Engineer: The target is an SsgA family sporulation/cell division regulator from Streptomyces: MHVTLELATGAVLLTPDGDIPVPVTLRYCSSDPLAVRLVFPPSLTAEGREAAWAFARSLLAEGLATGSGLGSVRIRPAGPSHTLVRLCCAQASATLRFDTRTLRRFLARTHVVVAPADETAALCVEDDLAALFGGRF

The starting minibinder is: SKEETVQRYGRAILALHRSGDKERLRIVFDRFREFLKNQSPEDVERFRNQTQYLLDELGEKYDELFQ

Predicted starting complex, target first:
Amino acid sequence: MHVTLELATGAVLLTPDGDIPVPVTLRYCSSDPLAVRLVFPPSLTAEGREAAWAFARSLLAEGLATGSGLGSVRIRPAGPSHTLVRLCCAQASATLRFDTRTLRRFLARTHVVVAPADETAALCVEDDLAALFGGRF
Amino acid sequence: SKEETVQRYGRAILALHRSGDKERLRIVFDRFREFLKNQSPEDVERFRNQTQYLLDELGEKYDELFQ
């Protein structure tokens, strides 16, 4: 049985011309227990369909505390109540400000679904290998 | 879907790495690297974001997937 958590929230896109509220959904699936996702509605994407940005759950935890990330997703505290998430892709980057309590609460909910100590046990490696290699392993 | 395939590679690599199964890890890693070479640059960047959790586990070897 797979469990999916979603939390619709608002974030603020920081631009030189001012702050823009944007809708973002936080998503966690027990079938992919190591990742969390930021999900943007179709109206905000170039493709006109939902876009998801996945990153390590541990990266979120570290980002909320002291800062994390070196690549296309960087997370760091911005004062006592806000957290900045920078998303980089090919020709663009965006900086989003989140309410830290909202992110912490969501992270805590993911830990109830799959505790960090149980992450490896929640993986079904033989199923993934069968799907990728057609059972040849 | 391509997203699901990438998720399967990421999970398999992590599980094999943590269990110390070096032989299967090498095979899966090489297959994922080959899969990524056949994807558009835009798709590769999305897939990098989706598997970023492997950076902490694999260090610089993670970057080899995208070379």

Where does it sit?

Analyst: Binder helices 1 and 2 meet the target's helical stretch from Glu119 to Phe133, along with Asp32, Leu34 and Phe137. Helix 3 lies against the target strand around Trp53. All structures and outcomes here come from prediction, not measurement.

Engineer: What do the binder substitutions p.Ala15Tyr and p.Asn49Leu do?

Analyst: The modelled interaction gets weaker. Tyr15 keeps alanine's contacts with target Leu123 and Val125 and adds Thr120. On helix 3, Leu49 gives up target Trp53 and cannot make asparagine's hydrogen bond to Ser72. Either change could be responsible.

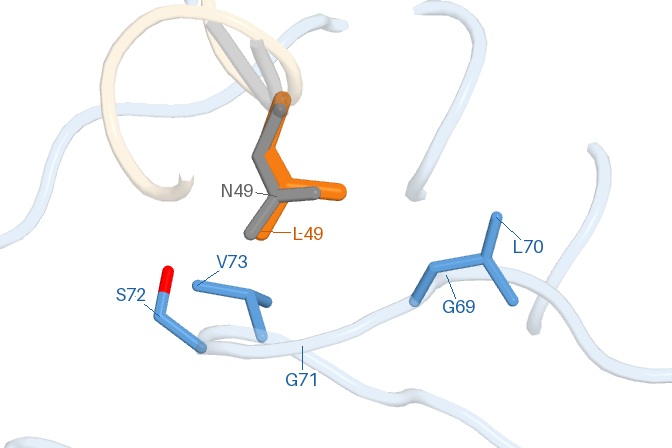
p.Asn49Leu near target Leu70, Ser72 and Val73, with the old binder overlaid on the new pose: old side chain gray, new orange, target blue. Only one of the repeated predictions is pictured each time, with dashes for its possible hydrogen bonds; the description keeps to bonds found in a majority of the models.

Engineer: And p.Ala12Tyr with p.Tyr53Met?

Analyst: The modelled interaction gets much weaker, with no reliable placement of the binder. Ala12 sits just off target Val125, Asp128 and Leu129, where tyrosine may not fit. Methionine also removes the ring lying against target Leu34, Ala35 and Ala56.

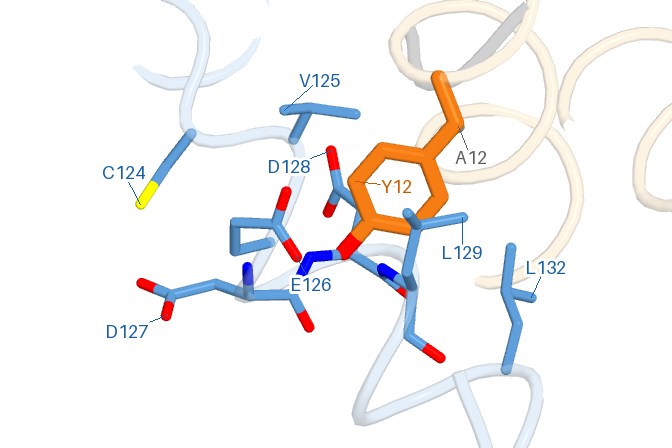
p.Ala12Tyr, overlaid on the earlier pose, near target Val125, Asp128 and Leu129.

Engineer: What about p.Gln7Asn and p.Arg18Tyr, in helix 1?

Analyst: They weaken the modelled interaction. Position 7 stays peripheral, while Tyr18 trades a salt bridge with target Glu119 for contact with Leu34. The lost charge pairing is a plausible cause.

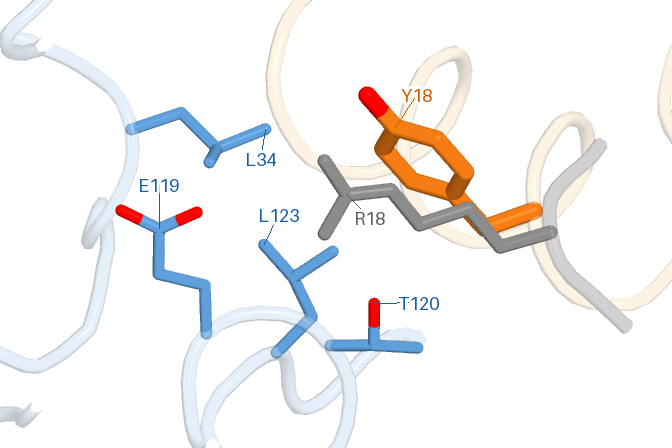
p.Arg18Tyr with target Leu34, Glu119 and Thr120.

Engineer: Next, p.Tyr9Ile with p.Asn49Met?

Analyst: This mutant's modelled interaction is weaker. Ile9 still meets target Leu132. Met49 keeps target Trp53 and replaces the Ser72 hydrogen bond with a backbone one to Ala54. These contacts offer no clear explanation.

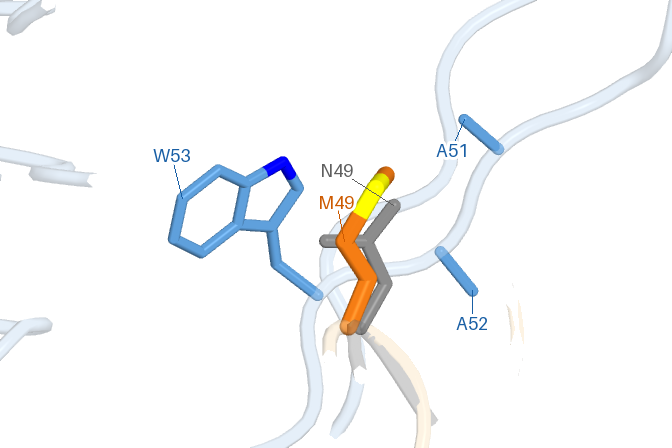
p.Asn49Met near target Ala52 and Trp53, with the old binder overlaid on the new pose.

Engineer: Does p.Arg24Lys, in helix 2, matter?

Analyst: The modelled interaction is about the same. Lysine stays against target Phe137 but loses the salt bridge to Glu126, so that pairing seems dispensable.

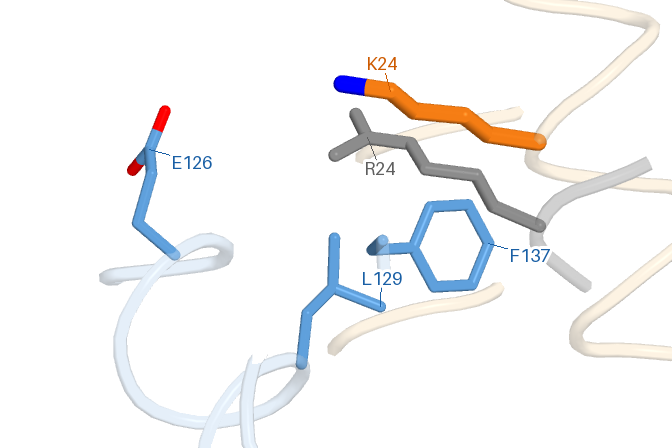
p.Arg24Lys with target Glu126, Leu129 and Phe137.

Engineer: How do p.Asn49Arg and p.Tyr53Leu fare?

Analyst: The modelled interaction weakens. Arg49 keeps target Trp53 and exchanges the Ser72 hydrogen bond for a backbone bond to Ala54. Leu53 retains target Leu34 and Ala35 and touches Phe55 instead of Ala56. Leucine may cover this surface less well than a flat ring.

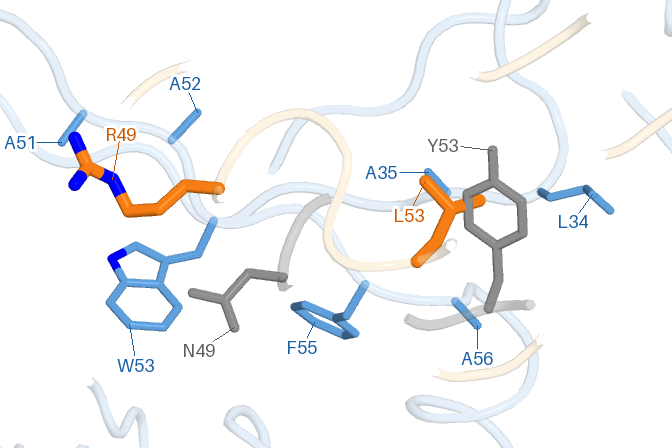
p.Asn49Arg and p.Tyr53Leu with target Leu34, Ala35, Trp53 and Phe55.

Engineer: What of p.Ala12Val with p.Ala15Gly?

Analyst: There is no real change in the modelled interaction. Val12 fills out toward target Asp128 and Leu129, while Gly15 largely withdraws from Leu123 and Val125. A gain and a loss may cancel.

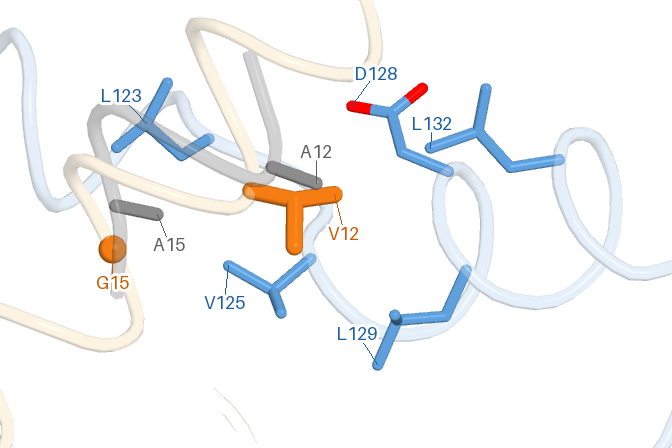
p.Ala12Val and p.Ala15Gly with target Leu123, Val125, Asp128 and Leu129.

Engineer: And p.Gln7Glu with p.Arg18Asn?

Analyst: The modelled interaction gets weaker. Glu7 puts negative charge near target Asp32, and Asn18 swaps the Glu119 salt bridge for a hydrogen bond to Thr120. Both changes plausibly suit this acidic surface poorly.

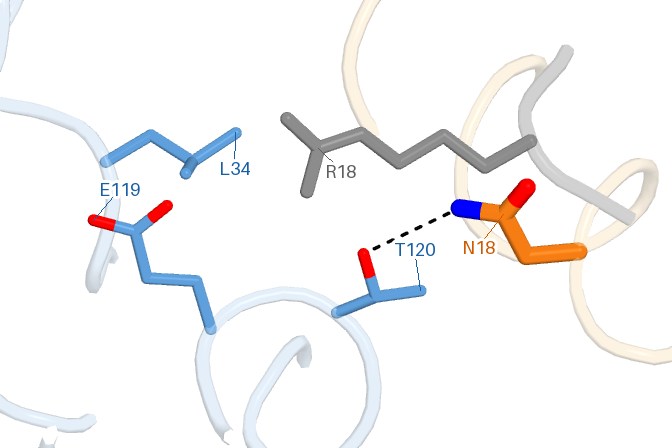
p.Arg18Asn with target Leu34, Glu119 and Thr120.

Engineer: What does p.Asn49Tyr do alone?

Analyst: The modelled interaction holds about level. The binder shifts, and Tyr49 leaves target Trp53 and Ser72 for Leu59, Gly69, Leu70 and Val73, hydrogen bonding to the backbone at Ala56 and Leu70. Binder Arg18 loses its salt bridge, perhaps offsetting these gains. The starting design remains the incumbent.

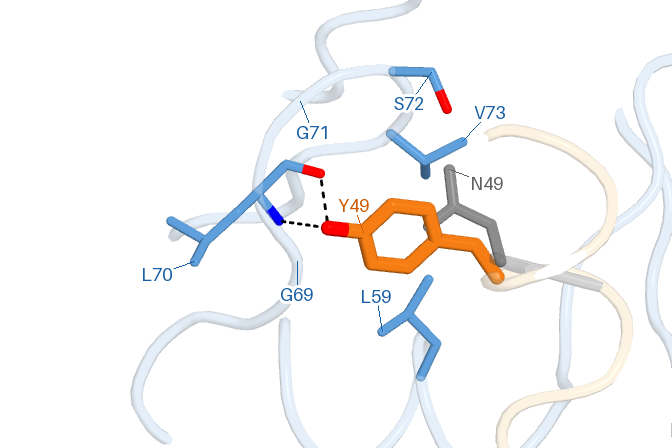
p.Asn49Tyr near target Leu59, Leu70 and Val73, with the old binder overlaid on the new pose.

Engineer: And p.Gln52Leu, in helix 3?

Analyst: The modelled interaction gets much stronger, and this mutant becomes the incumbent. Glutamine hydrogen bonds to target Ser72 and the Val73 backbone. Leucine instead nestles against Trp53, Phe55 and Ser72, and binder residues 52 and 53 both gain backbone hydrogen bonds with target Ala54. Burying a nonpolar side chain beside the aromatics probably seats the binder better against the strand.

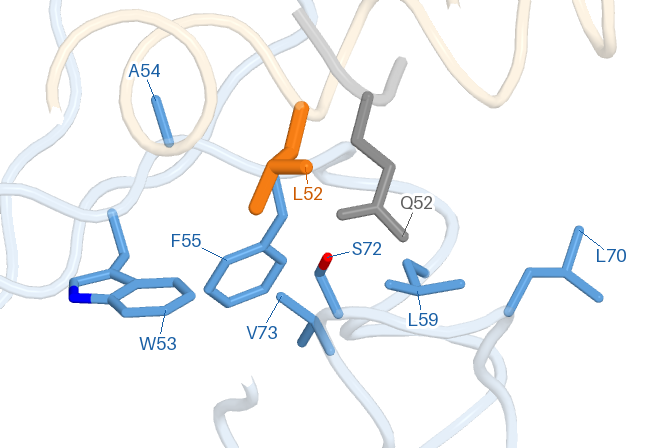
p.Gln52Leu with target Trp53, Ala54, Phe55 and Ser72.

Engineer: On that background, p.Arg8His with p.Leu14Ile?

Analyst: The modelled interaction gets stronger, so both are carried into a new incumbent. His8 replaces arginine's salt bridge to target Asp128 with a hydrogen bond and stays against Ala131 and Leu132. Ile14 meets target Leu34 and Leu123, as leucine does. The contacts don't reveal which substitution helps, or why.

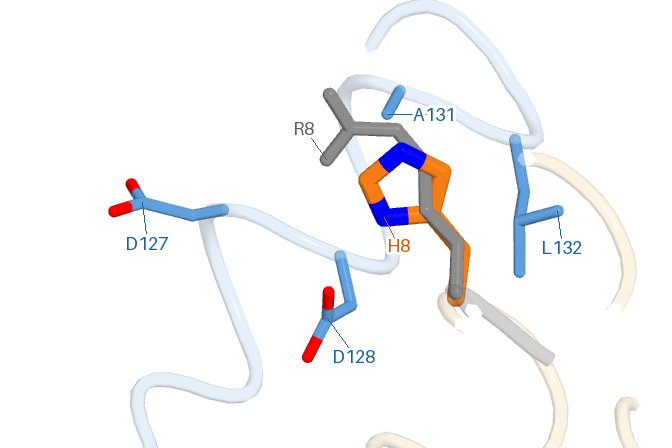
p.Arg8His with target Asp128, Ala131 and Leu132.

Engineer: What about p.Asn49Arg by itself?

Analyst: It leaves the modelled interaction essentially unchanged. Both residues touch target Trp53 and bond to Ala54 through the backbone, which needs no particular side chain. That casts suspicion on p.Tyr53Leu in the earlier pairing, though the background differs.

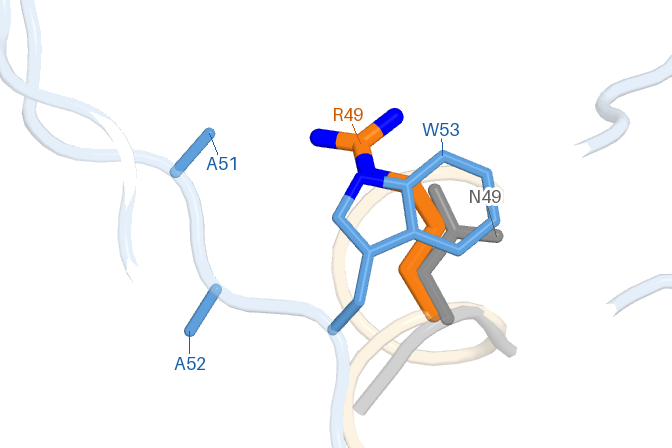
p.Asn49Arg with target Ala51, Ala52 and Trp53.

Engineer: Then p.Lys22Thr with p.Gln50Asn?

Analyst: The modelled interaction stays much the same. Position 22, in helix 2, has no consistent target contact, and position 50 only grazes the strand around target Ala52 and Ala54 with either amide.

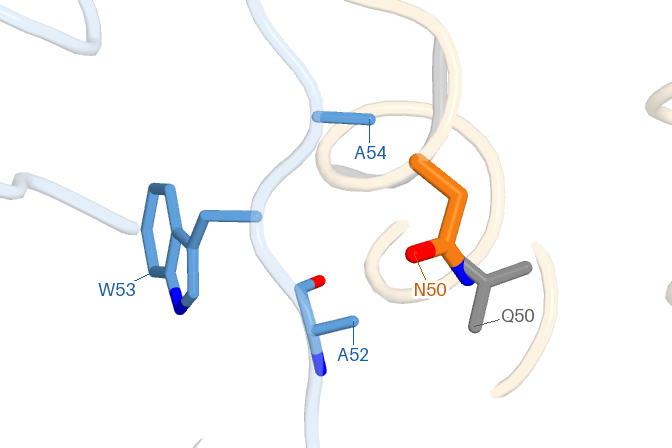
p.Gln50Asn with target Ala52, Trp53 and Ala54.

Engineer: And p.Gln50Asn with p.Asp56Thr?

Analyst: No appreciable difference appears in the modelled interaction. Asn50 settles against target Ala52, and Thr56 touches target Ala56 just as aspartate does, suggesting the charge there is unnecessary.

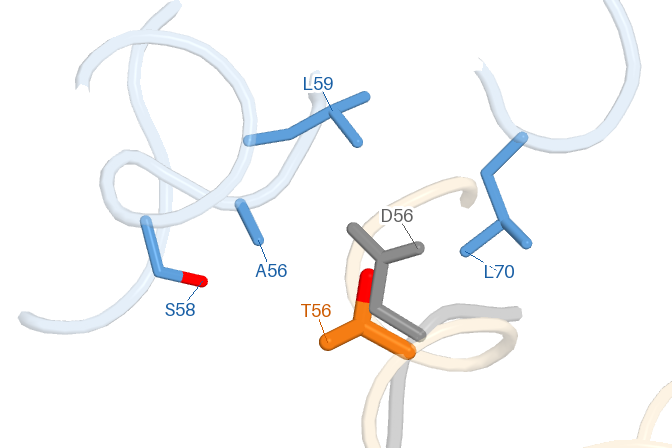
p.Asp56Thr with target Ala56, Ser58 and Leu59.

Engineer: How about p.Tyr53Ile with p.Glu57Ile?

Analyst: The modelled interaction becomes far weaker, and the binder's position is uncertain. In the incumbent, Tyr53 spans target Ala35, Ala54, Phe55 and Ala56, whereas Glu57 only brushes Leu34. Losing the ring is the likelier cause, although two β-branched residues could also destabilize helix 3.

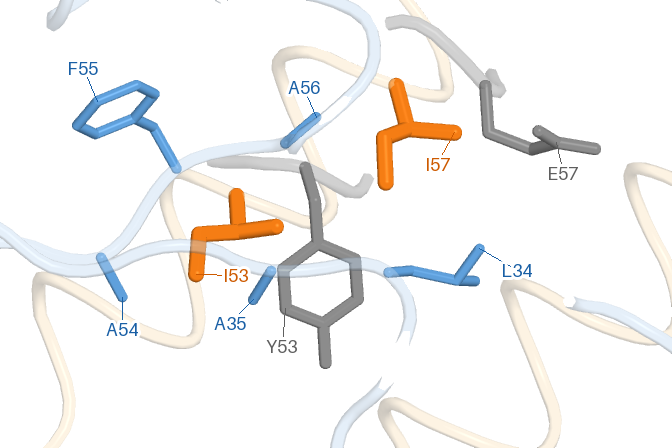
p.Tyr53Ile and p.Glu57Ile with target Leu34, Ala35, Phe55 and Ala56.

Engineer: What do p.Gln50Arg and p.Asp56Thr give?

Analyst: About the same modelled interaction. Arg50 reaches further than glutamine, touching target Ala52 and hydrogen bonding to the Glu50 backbone, and Thr56 keeps target Ala56. Added contacts at this edge seem to matter little.

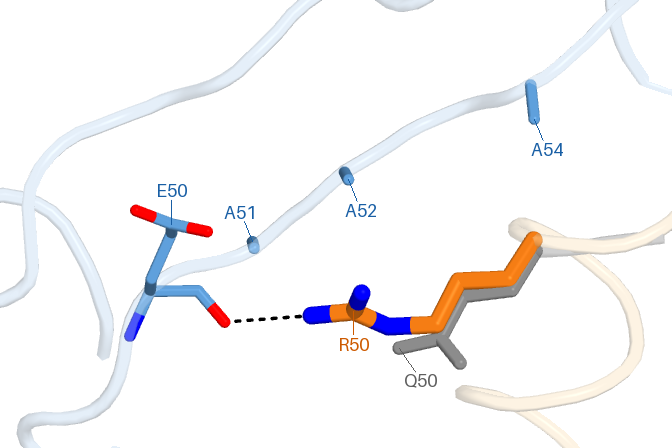
p.Gln50Arg with target Glu50, Ala52 and Ala54.

Engineer: And p.Ile14Val with p.Leu25Phe?

Analyst: The modelled interaction hardly moves. The smaller valine still reaches target Leu34 and Leu123, and position 25, in helix 2, makes no lasting target contact before or after.

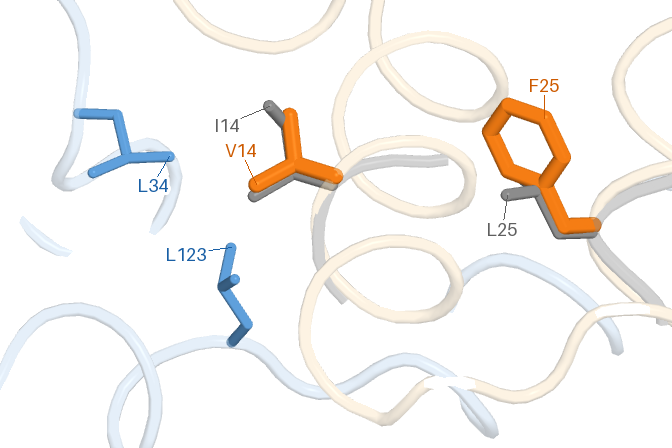
p.Ile14Val and p.Leu25Phe with target Leu34 and Leu123.

Engineer: What about p.Glu45Met with p.Thr51Leu, in helix 3?

Analyst: Together they make the modelled interaction weaker. Met45 keeps target Cys89 but loses glutamate's hydrogen bond to the Ala90 backbone, a possible cause. Position 51 only skims target Ala54 either way.

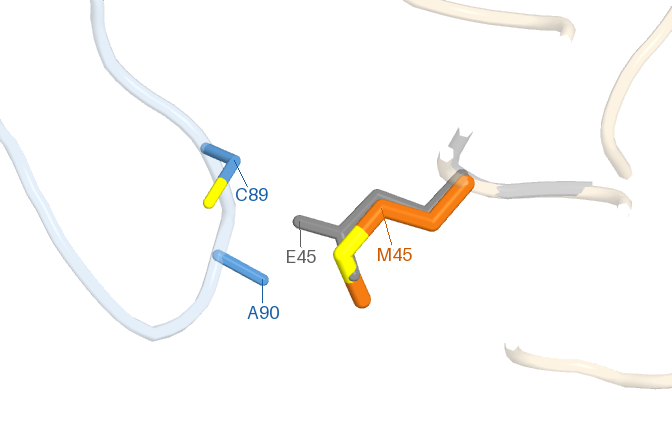
p.Glu45Met with target Cys89 and Ala90.

Engineer: And p.Glu57Phe?

Analyst: The modelled interaction gets weaker. Phenylalanine gains contact with target Leu34 and Ala56, but binder Ile14 loses target Leu123, and binder Glu45 loses target Cys89 and Ala90. The bulky ring may nudge the binder off its seat.

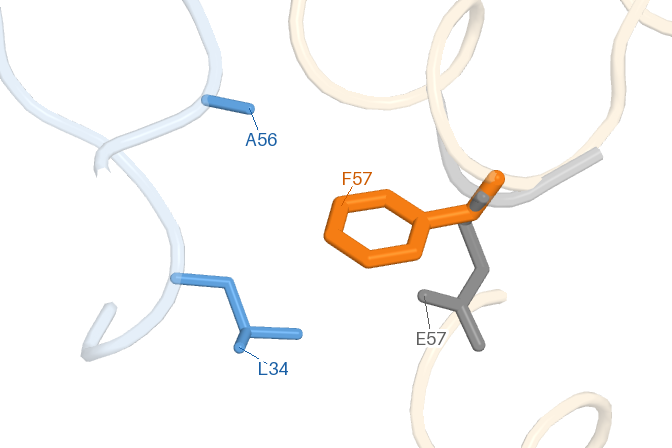
p.Glu57Phe with target Leu34 and Ala56.

Engineer: Which design is best overall?

Analyst: The incumbent carrying p.Arg8His, p.Leu14Ile and p.Gln52Leu. Its interface is confidently predicted, and its modelled interaction is much stronger than the starting design's.

Its sequence is: SKEETVQHYGRAIIALHRSGDKERLRIVFDRFREFLKNQSPEDVERFRNQTLYLLDELGEKYDELFQ

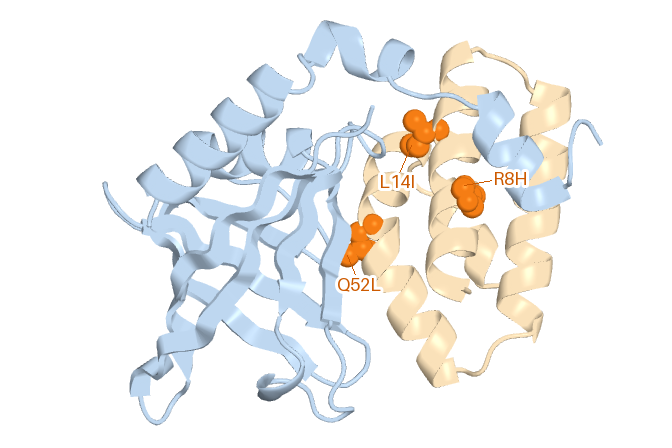
The final complex, target pale blue and binder pale orange, with side chains that differ from the start as orange spheres.

Engineer: So what does this target want from a binder?

Analyst: Most clearly, the predictions favor leucine at binder position 52, against target Trp53 and Phe55. They also favor keeping Tyr53 across the strand and Glu45 by the target's Ala90 backbone, though neither is changed in isolation.

On helix 1, they favor His8 near target Asp128 together with Ile14 against Leu34 and Leu123, and small residues at 12 and 15. Binder Arg11 and Arg18 pair with target Asp32, Asp128 and Glu119, though Arg11 is never varied. Helix 2 supplies contacts from Arg24, Ile27, Val28 and Arg31 to the target's Phe133 and Phe137 patch.

Binder positions 22, 25, 50 and 56 look tolerant, and 49 accepts arginine or tyrosine. The predictions argue against phenylalanine at 57 and, from paired substitutions only, against tyrosine at 12 or 15, aliphatic replacements at 53, removing Arg18, and negative charge near target Asp32.